# Shaping an antibody against a Brachyspira thermonuclease family protein

The surface this antibody Fv covers, on a thermonuclease family protein from Brachyspira, combines helices rich in aromatic and aliphatic side chains with loops bearing aspartates.

Target sequence: MDGDTISYNNNLYRFIGIDAPELEQVYGKEARDYVSNLIKNSDKVSMLVSSYDIFDRILCHVLIDDVPLAYYMIEEKLAKETVLKYGDNGFSEIASNIVYLSKFQGRRKFTDPARYRRENR

Starting design: VH: QVQLVQSGAEVRKPGASTKVSCKASGYTLLFVYIHWVRQAPGQGLEWMGIIDMIDGSTTYAQKLQGRVTMTRDTSTSTVYMELSSLRSEDTAVYYCARSNVPVYTTDWRLYYWGQGTLVTVSS VL: QSVLTQPSSVSGTPGQRVTISCSGSSSNIGASGVNWYQQLPGTAPKLLIYGNSDRRSGVPDRFSGSKSGTSASLAISGLQSEDEADYYCAARDSIRNISVFGGGTKLTVL

Computed backbone of the complex, before any changes:
């Protein structure tokens, strides 16, 4: 899948509160691979379901060892927050933290080493 | 996986200070708490304090207030614990451990622990 | 002395069911999920049970946790020799915003 969707048990899941690049964009494959590696290396993956979209995707937060996946994606700058535009999808505390982390990332001068290497190819 | 790697064993004299480091590596997250827990020889676990990696805020066990200082460096994902005015009863293995920032839960779950740092205080 | 009270030792034989109690107060166990840690000799503690009863991935289902009021319990059924370890309960104190541990229980498998 890509950096903000996964397929499981014949269902498509869309991650809420963030927007990741499409596979064809510069960082799209990296976002997808990062999500795949987080899931692969976790002890437990769970979901907090919000609703369904018009494409029958399940709108959810994915928790990696009880941590919202969105936190990882925002910190790595592999996704942008969408909470300010689209709201909290029923999960106000997670949404507040997504916004907080997005602002924290915008204030840091340096990108993590993996992101820096990508930007300086 | 997340790994917490601590600095090496230390021997100190009473009245001195010790500073132990704890560096996170792997799929690290900054929006976490780092805890310090110590264990004197043959004794149980004693919680020392917690530091928020993002804003650096701390809470210390009352017993250690005034002697312990925790700091962090977000650029290296490293936490430091400094304990001053050392006494022989401070001889212990010092562990760092990481918990998530809770969402809809009330407990601090220490999923990841450092290997421990033995600090020996002897004259 | 520890804030949460555990028995200092518990013993059993292979195949038996043993329980380890943990007693606290309304500000800690009464208000917080209870976590259990296993510590094998010479190693760092490992999270075994969290949120009163949830097992960490890889922990056998013969380990179970529960909570009632201000008390918690860890049960180990089908006891095996590798279960011999020290076990600690822990909770957050909601008033003081600190973590508190039990004194630890040495489990001996006879």
């Amino acid at each position: 899948m890509d950096g903000d969707t996964i397929s499981y048990n014949n269902n498509l899941y869309r991650f809420i509160g963030i927007d990741a690049p499409e596979l064809e964009q510069v960082y799209g494959k990296e976002a997808r691979d990062y999500v795949s590696n987080l899931i692969k290396n976790s002890d437990k993956v769970s979901m907090l379901v919000s609703s369904y979209d018009i494409f029958d995707r399940i709108l959810c937060h994915v928790l990696i060892d009880d941590v919202p996946l969105a936190y990882y994606m925002i910190e790595e700058k592999l996704a942008k927050e969408t909470v300010l535009k689209y709201g909290d999808n029923g999960f106000s505390e997670i949404a507040s933290n997504i916004v907080y982390l997005s602002k924290f990332q915008g204030r840091r001068k340096f990108t993590d080493p993996a992101r820096y290497r990508r930007e300086n190819r | 996986q997340v790994q917490l790697v601590q600095s090496g064993a230390e021997v100190r004299k009473p009245g001195a200070s010790t500073k132990v480091s704890c560096k996170a590596s792997g799929y690290t997250l900054l929006f976490v708490y780092i805890h310090w827990v110590r264990q004197a020889p043959g004794q149980g676990l004693e919680w020392m304090g917690i530091i928020d990696m993002i804003d650096g805020s701390t809470t210390y066990a009352q017993k250690l207030q005034g002697r312990v200082t925790m700091t962090r460096d977000t650029s290296t994902s490293t936490v430091y614990m400094e304990l001053s005015s050392l006494r022989s009863e401070d001889t212990a293995v010092y562990y760092c451990a990481r918990s998530n920032v809770p969402v809809y839960t009330t407990d601090w779950r220490l999923y990841y622990w450092g290997q421990g740092t033995l600090v020996t205080v002897s004259s | 002395q520890s804030v949460l009270t555990q028995p200092s030792s518990v013993s059993g034989t292979p195949g038996q069911r043993v329980t380890i109690s943990c007693s606290g107060s309304s500000s800690n166990i009464g208000a917080s999920g209870v976590n259990w840690y296993q510590q094998l000799p010479g190693t760092a503690p490992k999270l075994l049970i969290y949120g009163n009863s949830d097992r960490r991935s890889g922990v056998p289902d013969r380990f179970s946790g529960s909570k009632s009021g201000t008390s918690a319990s860890l049960a180990i059924s089908g006891l095996q020799s590798e279960d011999e370890a020290d076990y600690y309960c822990a909770a957050r104190d909601s008033i003081r915003n600190i973590s508190v541990f039990g004194g630890g229980t040495k489990l001996t498998v006879l």

All structures and outcomes here are computed predictions, unconfirmed by experiment. HC and LC mark the antibody's heavy and light chains, each numbered sequentially. Every round starts from the reference, the best design so far, and is compared with it.

## Round 1

HC Ile54 rests on target Tyr100 and Phe104, and HC Tyr104 on target Leu48 and Ile94. What follows from swapping HC Ile54 to Val and HC Tyr104 to Lys?

Predicted affinity falls sharply, and no reliable pose emerges. Trimming one hydrophobic contact and putting charge into another may both contribute.

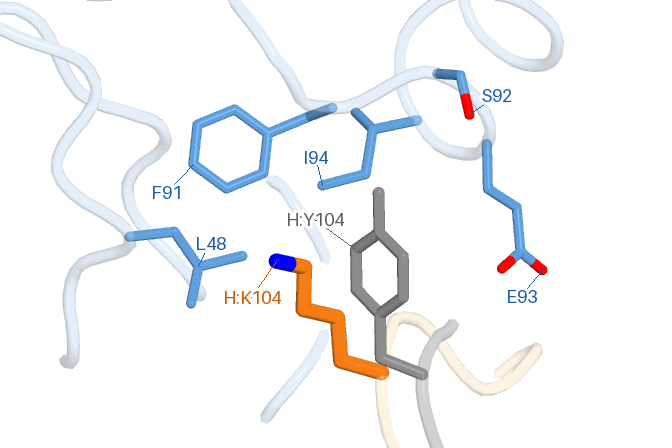
HC Tyr104 to Lys near target Leu48 and Ile94, with the old side chain gray, the new one orange and target residues blue. Throughout, dashed lines are the polar contacts of just the one model drawn; the description keeps to bonds found in a majority of the models.

## Round 2

The backbones of HC Leu30 and Phe31 hydrogen-bond to target Glu75, and the phenylalanine meets target Tyr71, Asn97 and Leu101. HC Tyr111 grazes target Asp65 and Asp66. How do HC Leu30 to His, Phe31 to Ala and Tyr111 to Phe fare?

They are predicted to be severely damaging, leaving the binder's placement uncertain. Losing the ring at HC 31 is one plausible cause.

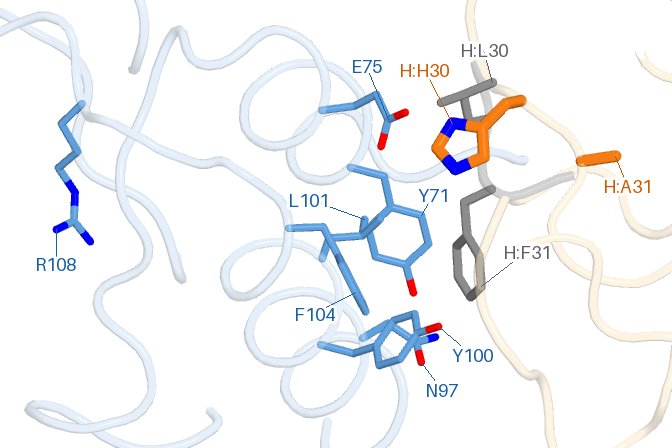
HC Leu30 to His and Phe31 to Ala near target Tyr71, Glu75 and Leu101.

## Round 3

HC Leu29 lies against target Tyr71, Tyr72 and Glu75, beside the backbone bond from HC Leu30. What about HC Leu29 to Val with Leu30 to Tyr?

The pair ranks far worse and yields no dependable pose. This stretch of CDR-H1 may be sensitive to side-chain shape.

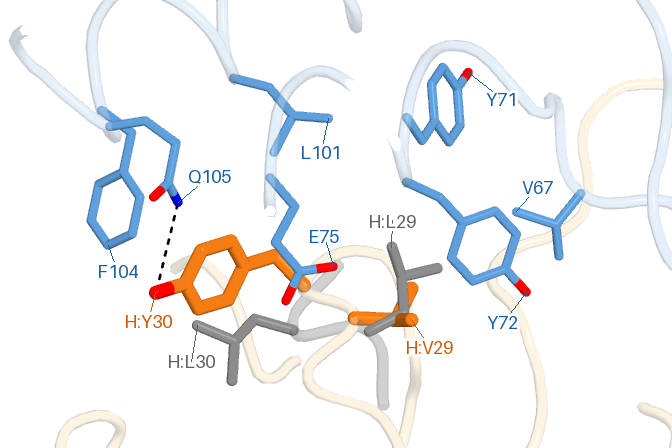
HC Leu29 to Val and Leu30 to Tyr near target Tyr72, Glu75 and Phe104.

## Round 4

HC Thr28 makes no lasting contact, and HC Pro102 brushes target Glu93. What do HC Thr28 to Gly and Pro102 to Thr do?

Predicted affinity rises, and both swaps enter the reference. HC Thr102 packs against target Asp66, while HC Gly28 skims target Tyr34, Tyr72 and Glu75. HC Leu29 trades its packing for a backbone hydrogen bond to target Glu75, HC Leu30 settles against that glutamate, and HC Tyr27 reaches target Tyr72. Adding glycine and removing proline may let both loops adjust.

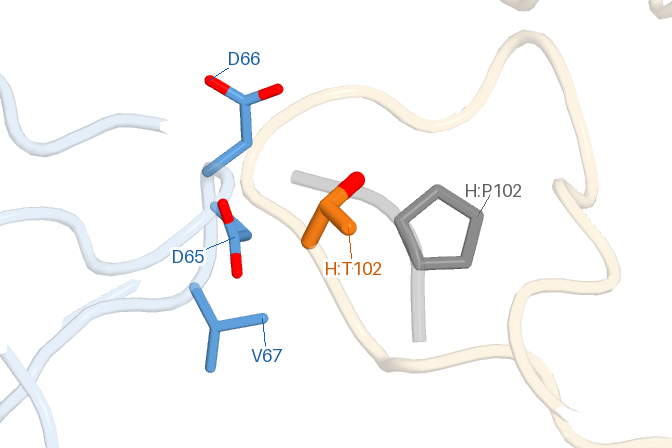
HC Pro102 to Thr near target Asp65, Asp66 and Val67, with the old binder laid onto the new pose.

## Round 5

HC Gly28 skims target Tyr34, Tyr72 and Glu75, and HC Asn100 sits on target Val67. How do HC Gly28 to Pro and Asn100 to Tyr compare?

They are expected to hurt badly. Yet the proline packs against target Tyr72, the tyrosine keeps target Val67, and HC Val103 gains target Asp66. These contacts do not explain the drop.

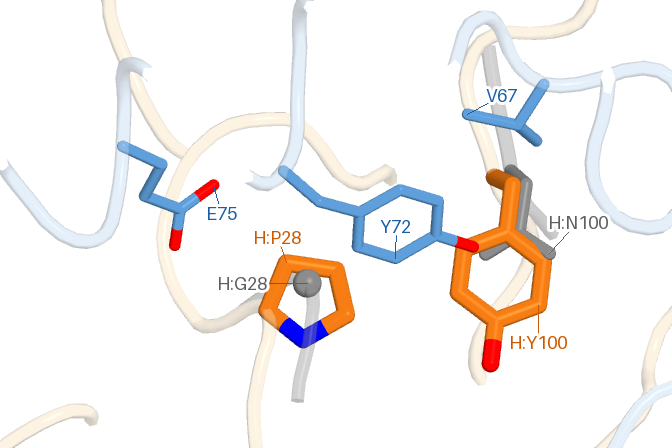
HC Gly28 to Pro and Asn100 to Tyr near target Val67, Tyr72 and Glu75.

## Round 6

HC Tyr111 hydrogen-bonds to target Asp43, which LC Ser57 also touches, while HC Gly28 makes only glancing contacts. What comes of HC Gly28 to Arg, HC Tyr111 to Asn and LC Ser57 to Pro?

The design ranks far worse. The proline keeps target Asp43, but the asparagine only grazes it, and the arginine merely brushes the target. HC Tyr27 gains hydrogen bonds, while HC Leu29 loses its bond to target Glu75 and HC Ile54 leaves target Phe104, suggesting an unfavorable shift.

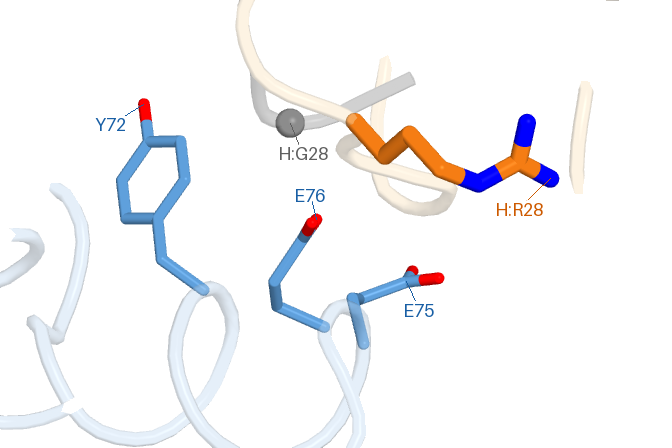
HC Gly28 to Arg near target Tyr72, Glu75 and Glu76.

## Round 7

HC Gly28 lies near target Glu75, HC Tyr104 now rests on target Asp66, and HC Tyr111 bonds to target Asp43. What about HC Gly28 to Tyr, Tyr104 to Leu and Tyr111 to Thr?

Together they are predicted to be strongly deleterious. None of the new side chains makes firm contact, and HC Leu29 exchanges its bond to target Glu75 for packing against target Tyr72. Losses in either loop could be responsible.

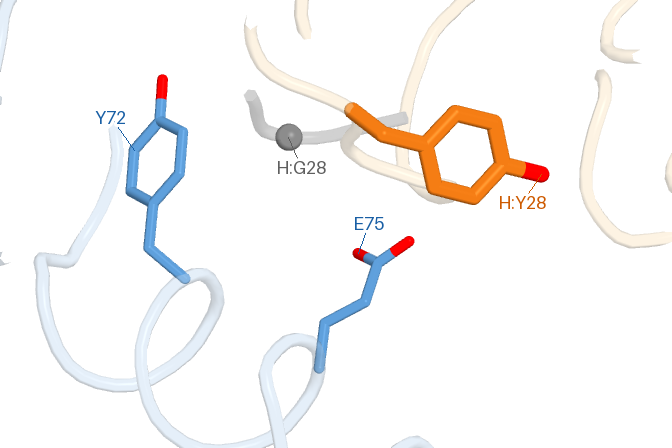
HC Gly28 to Tyr near target Tyr72 and Glu75.

## Round 8

HC Phe31 contacts target Tyr71, Asn97 and Tyr100, and LC Arg56 grazes target Asp43. What follows HC Phe31 to Trp and LC Arg56 to Gln?

The pair is predicted to be neutral, so the reference stays. The tryptophan covers target Asn97, Tyr100 and Leu101, and the glutamine hydrogen-bonds to target Asp43. Packing lost elsewhere, at target Tyr34 and Phe104, may offset any gain.

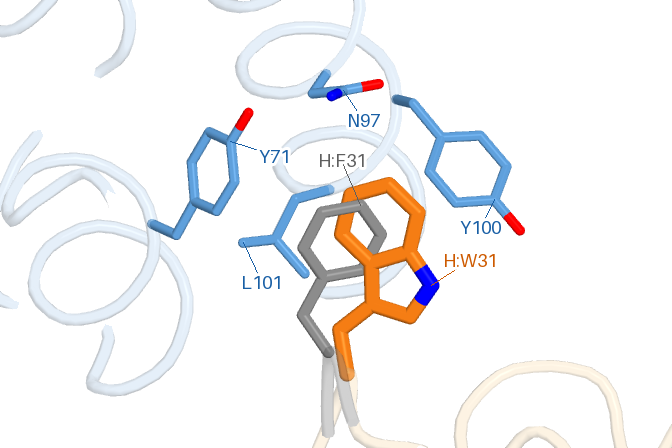
HC Phe31 to Trp near target Tyr71, Asn97, Tyr100 and Leu101.

## Round 9

HC Arg98 brushes target Tyr72, and LC Ser57 sits against target Asp43. How do HC Arg98 to Gly and LC Ser57 to Lys fare?

Predicted affinity falls steeply, with no trustworthy pose. The arginine may support CDR-H3 from its base, though the lysine could also be the cause.

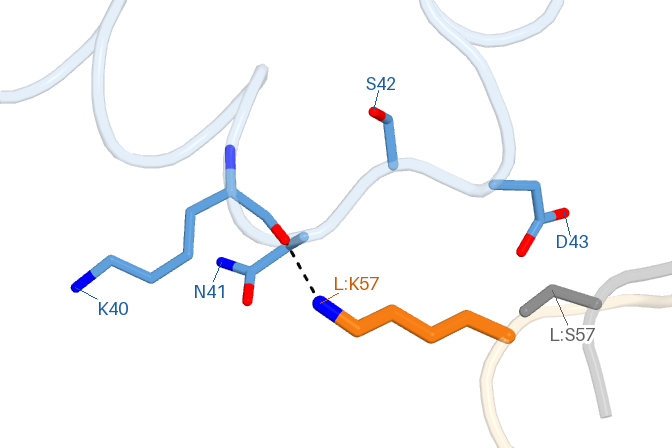
LC Ser57 to Lys near target Lys40 and Asp43.

## Round 10

HC Tyr27 covers target Tyr34, Leu38 and Tyr72, HC Leu30 meets target Glu75 and Phe104, and HC Asn100 touches target Val67. What do HC Tyr27 to Met, Leu30 to Phe and Asn100 to Phe do?

The variant ranks worse. HC Phe100 keeps target Val67, but the methionine only grazes target Tyr34, HC Phe30 misses target Phe104, and HC Phe31 loses target Tyr100. Thinner packing across the helices is a likely reason.

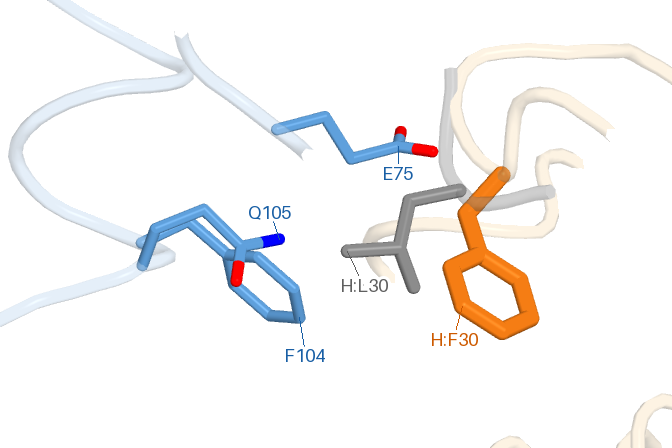
HC Leu30 to Phe near target Glu75, Phe104 and Gln105.

## Round 11

HC Arg109 forms a salt bridge with target Asp66, HC Tyr111 bonds to target Asp43, and framework residue LC Tyr50 skims target Lys44 and Asp66. What comes of HC Arg109 to Thr, HC Tyr111 to Trp and LC Tyr50 to Leu?

The set is predicted to be advantageous and becomes the reference. The tryptophan packs against target Asp43 and Asp65, while the threonine and leucine make no stable contact. The broader ring may outweigh both the lost salt bridge and the approach of HC Asp107 to like-charged target Asp66, but no swap is tested alone.

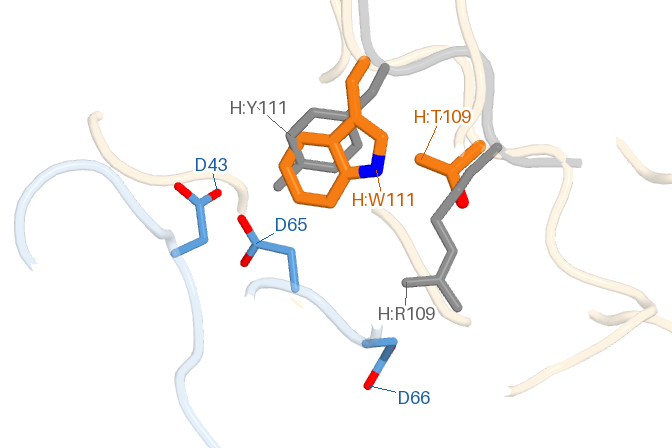
HC Tyr111 to Trp and Arg109 to Thr near target Asp43, Asp65 and Asp66.

## Round 12

HC Tyr27 rests on target Leu38 and Tyr72, and HC Val101 grazes target Val67 and Tyr71. What about HC Tyr27 to Val with Val101 to Ser?

This is expected to hurt greatly, and the pose is unresolved. The smaller side chains may leave hydrophobic surface uncovered.

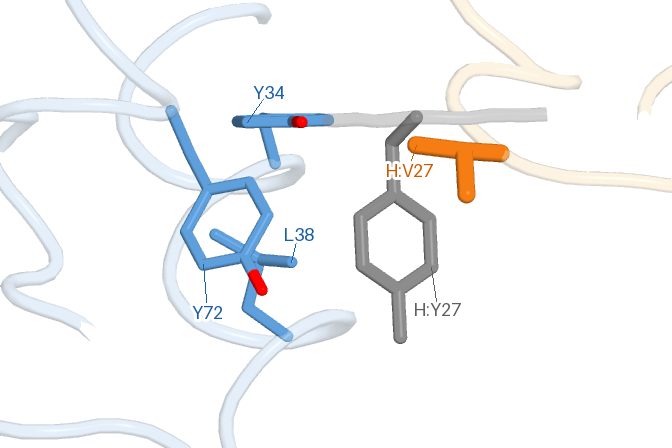
HC Tyr27 to Val near target Tyr34, Leu38 and Tyr72.

## Round 13

HC Gly28 and Arg98 lightly touch target Tyr72, and the HC Leu29 backbone bonds to target Glu75. How do HC Gly28 to Trp, Leu29 to His and Arg98 to Ile compare?

They rank far worse, with no reliable placement. Crowding in CDR-H1 and lost support for CDR-H3 are both possible.

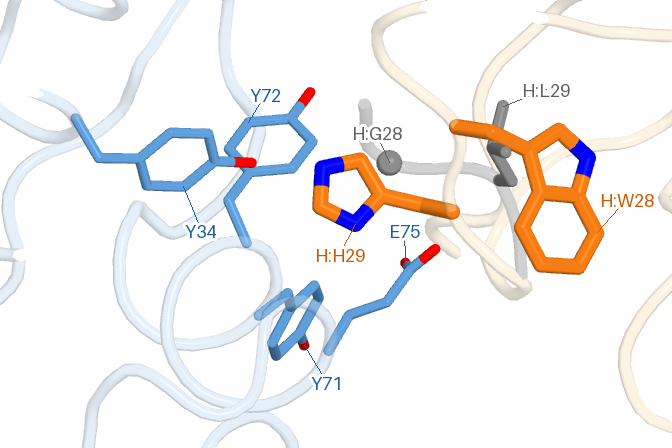
HC Gly28 to Trp and Leu29 to His near target Tyr72 and Glu75, laid onto the earlier design's pose.

## Round 14

HC Tyr27 meets target Leu38 and Tyr72, HC Ile54 meets target Tyr100 and Phe104, and LC Arg55 brushes target Asp43. What follows HC Tyr27 to Ile, HC Ile54 to Phe and LC Arg55 to Leu?

Predicted affinity falls. Those contacts persist and HC Phe54 adds target Leu101, but HC Phe31 loses target Tyr100. The two phenylalanines may compete for room.

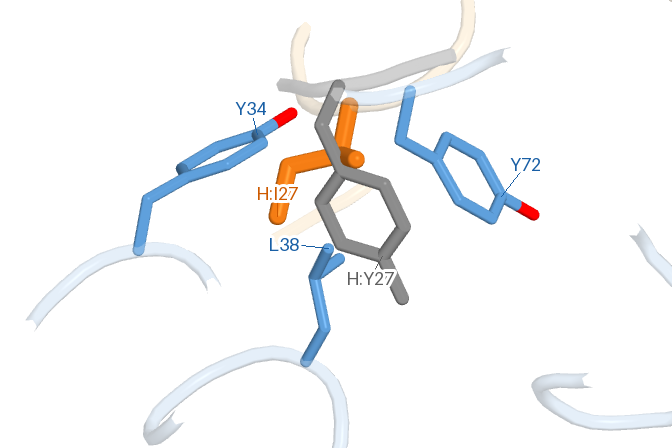
HC Tyr27 to Ile near target Tyr34, Leu38 and Tyr72.

## Round 15

HC Leu30 now nestles among target Glu75, Leu101, Phe104 and Gln105, and HC Thr102 touches target Asp66. What do HC Leu30 to Asn and Thr102 to Tyr do?

They are predicted to be highly damaging, and no convincing pose is found. Asparagine may suit the largely hydrophobic patch poorly, or tyrosine may crowd the target loop.

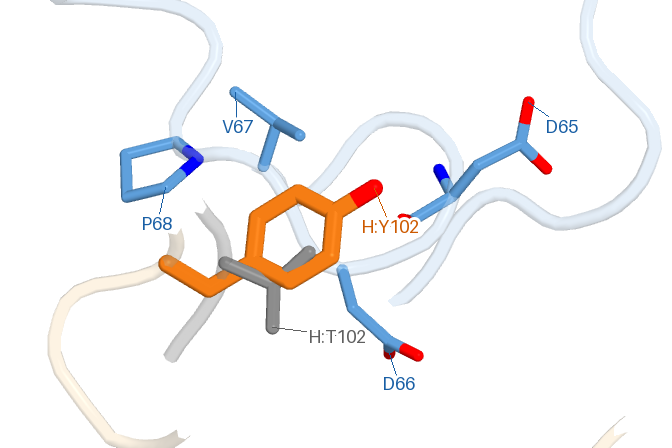
HC Thr102 to Tyr near target Asp66 and Val67, laid onto the earlier design's pose.

## Round 16

HC Tyr27 lies on target Leu38 and Tyr72, HC Val101 skims target Val67 and Tyr71, and HC Tyr104 contacts target Asp66. How do HC Tyr27 to Met, Val101 to Ile and Tyr104 to His fare?

They are predicted to be tolerated, ranking about level, and the reference stays. The methionine retains target Leu38, the isoleucine still only skims, and the histidine adds a hydrogen bond to target Asp66, perhaps balancing the lost packing.

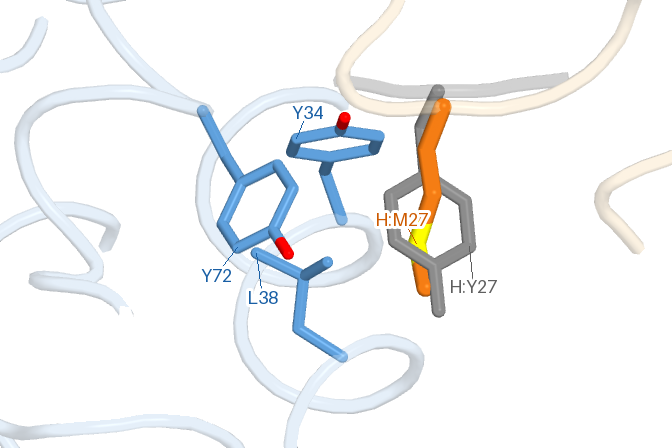
HC Tyr27 to Met near target Tyr34, Leu38 and Tyr72.

## What the target wants

The best design comes from round 11 and carries HC Thr28 to Gly, Pro102 to Thr, Arg109 to Thr and Tyr111 to Trp, plus LC Tyr50 to Leu. It ranks far better than the start, with moderate confidence in its predicted interface.

Final design: VH: QVQLVQSGAEVRKPGASTKVSCKASGYGLLFVYIHWVRQAPGQGLEWMGIIDMIDGSTTYAQKLQGRVTMTRDTSTSTVYMELSSLRSEDTAVYYCARSNVTVYTTDWTLWYWGQGTLVTVSS VL: QSVLTQPSSVSGTPGQRVTISCSGSSSNIGASGVNWYQQLPGTAPKLLILGNSDRRSGVPDRFSGSKSGTSASLAISGLQSEDEADYYCAARDSIRNISVFGGGTKLTVL

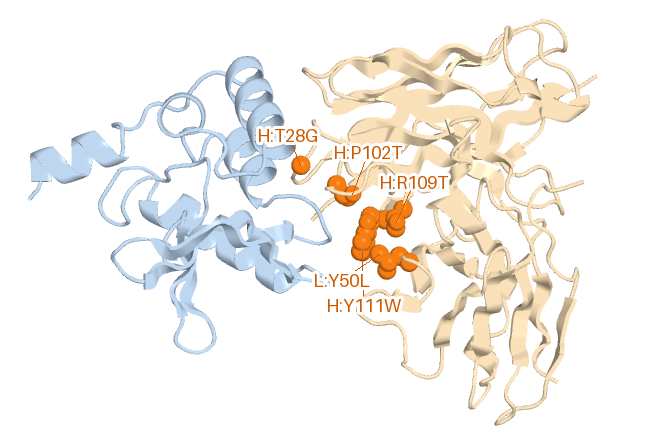
The final complex, with the target pale blue, the binder pale orange and side chains that differ from the start as orange spheres.

On the helices, the predictions favor hydrophobic side chains: HC Tyr27 against target Leu38 and Tyr72, and HC Leu30, an aromatic HC 31 and HC Ile54 around target Tyr100, Leu101 and Phe104. They also favor CDR-H1 backbone hydrogen bonds to target Glu75, which glycine at HC 28 may ease.

On the acidic loops, they favor close packing, with no apparent need for a salt bridge. HC Thr102 and Tyr104 meet target Asp66, and HC Trp111 spans target Asp43 and Asp65. HC Val103 bonds backbone to backbone with target Asp66 while resting on target Leu63, Pro68 and Ile94.

The predictions disfavor designs that replace HC Gly28, Leu29, Leu30, Ile54 or Arg98, or that strip the ring from HC 31, 104 or 111. Every such swap comes with others, so each warning applies most firmly to the combinations tried.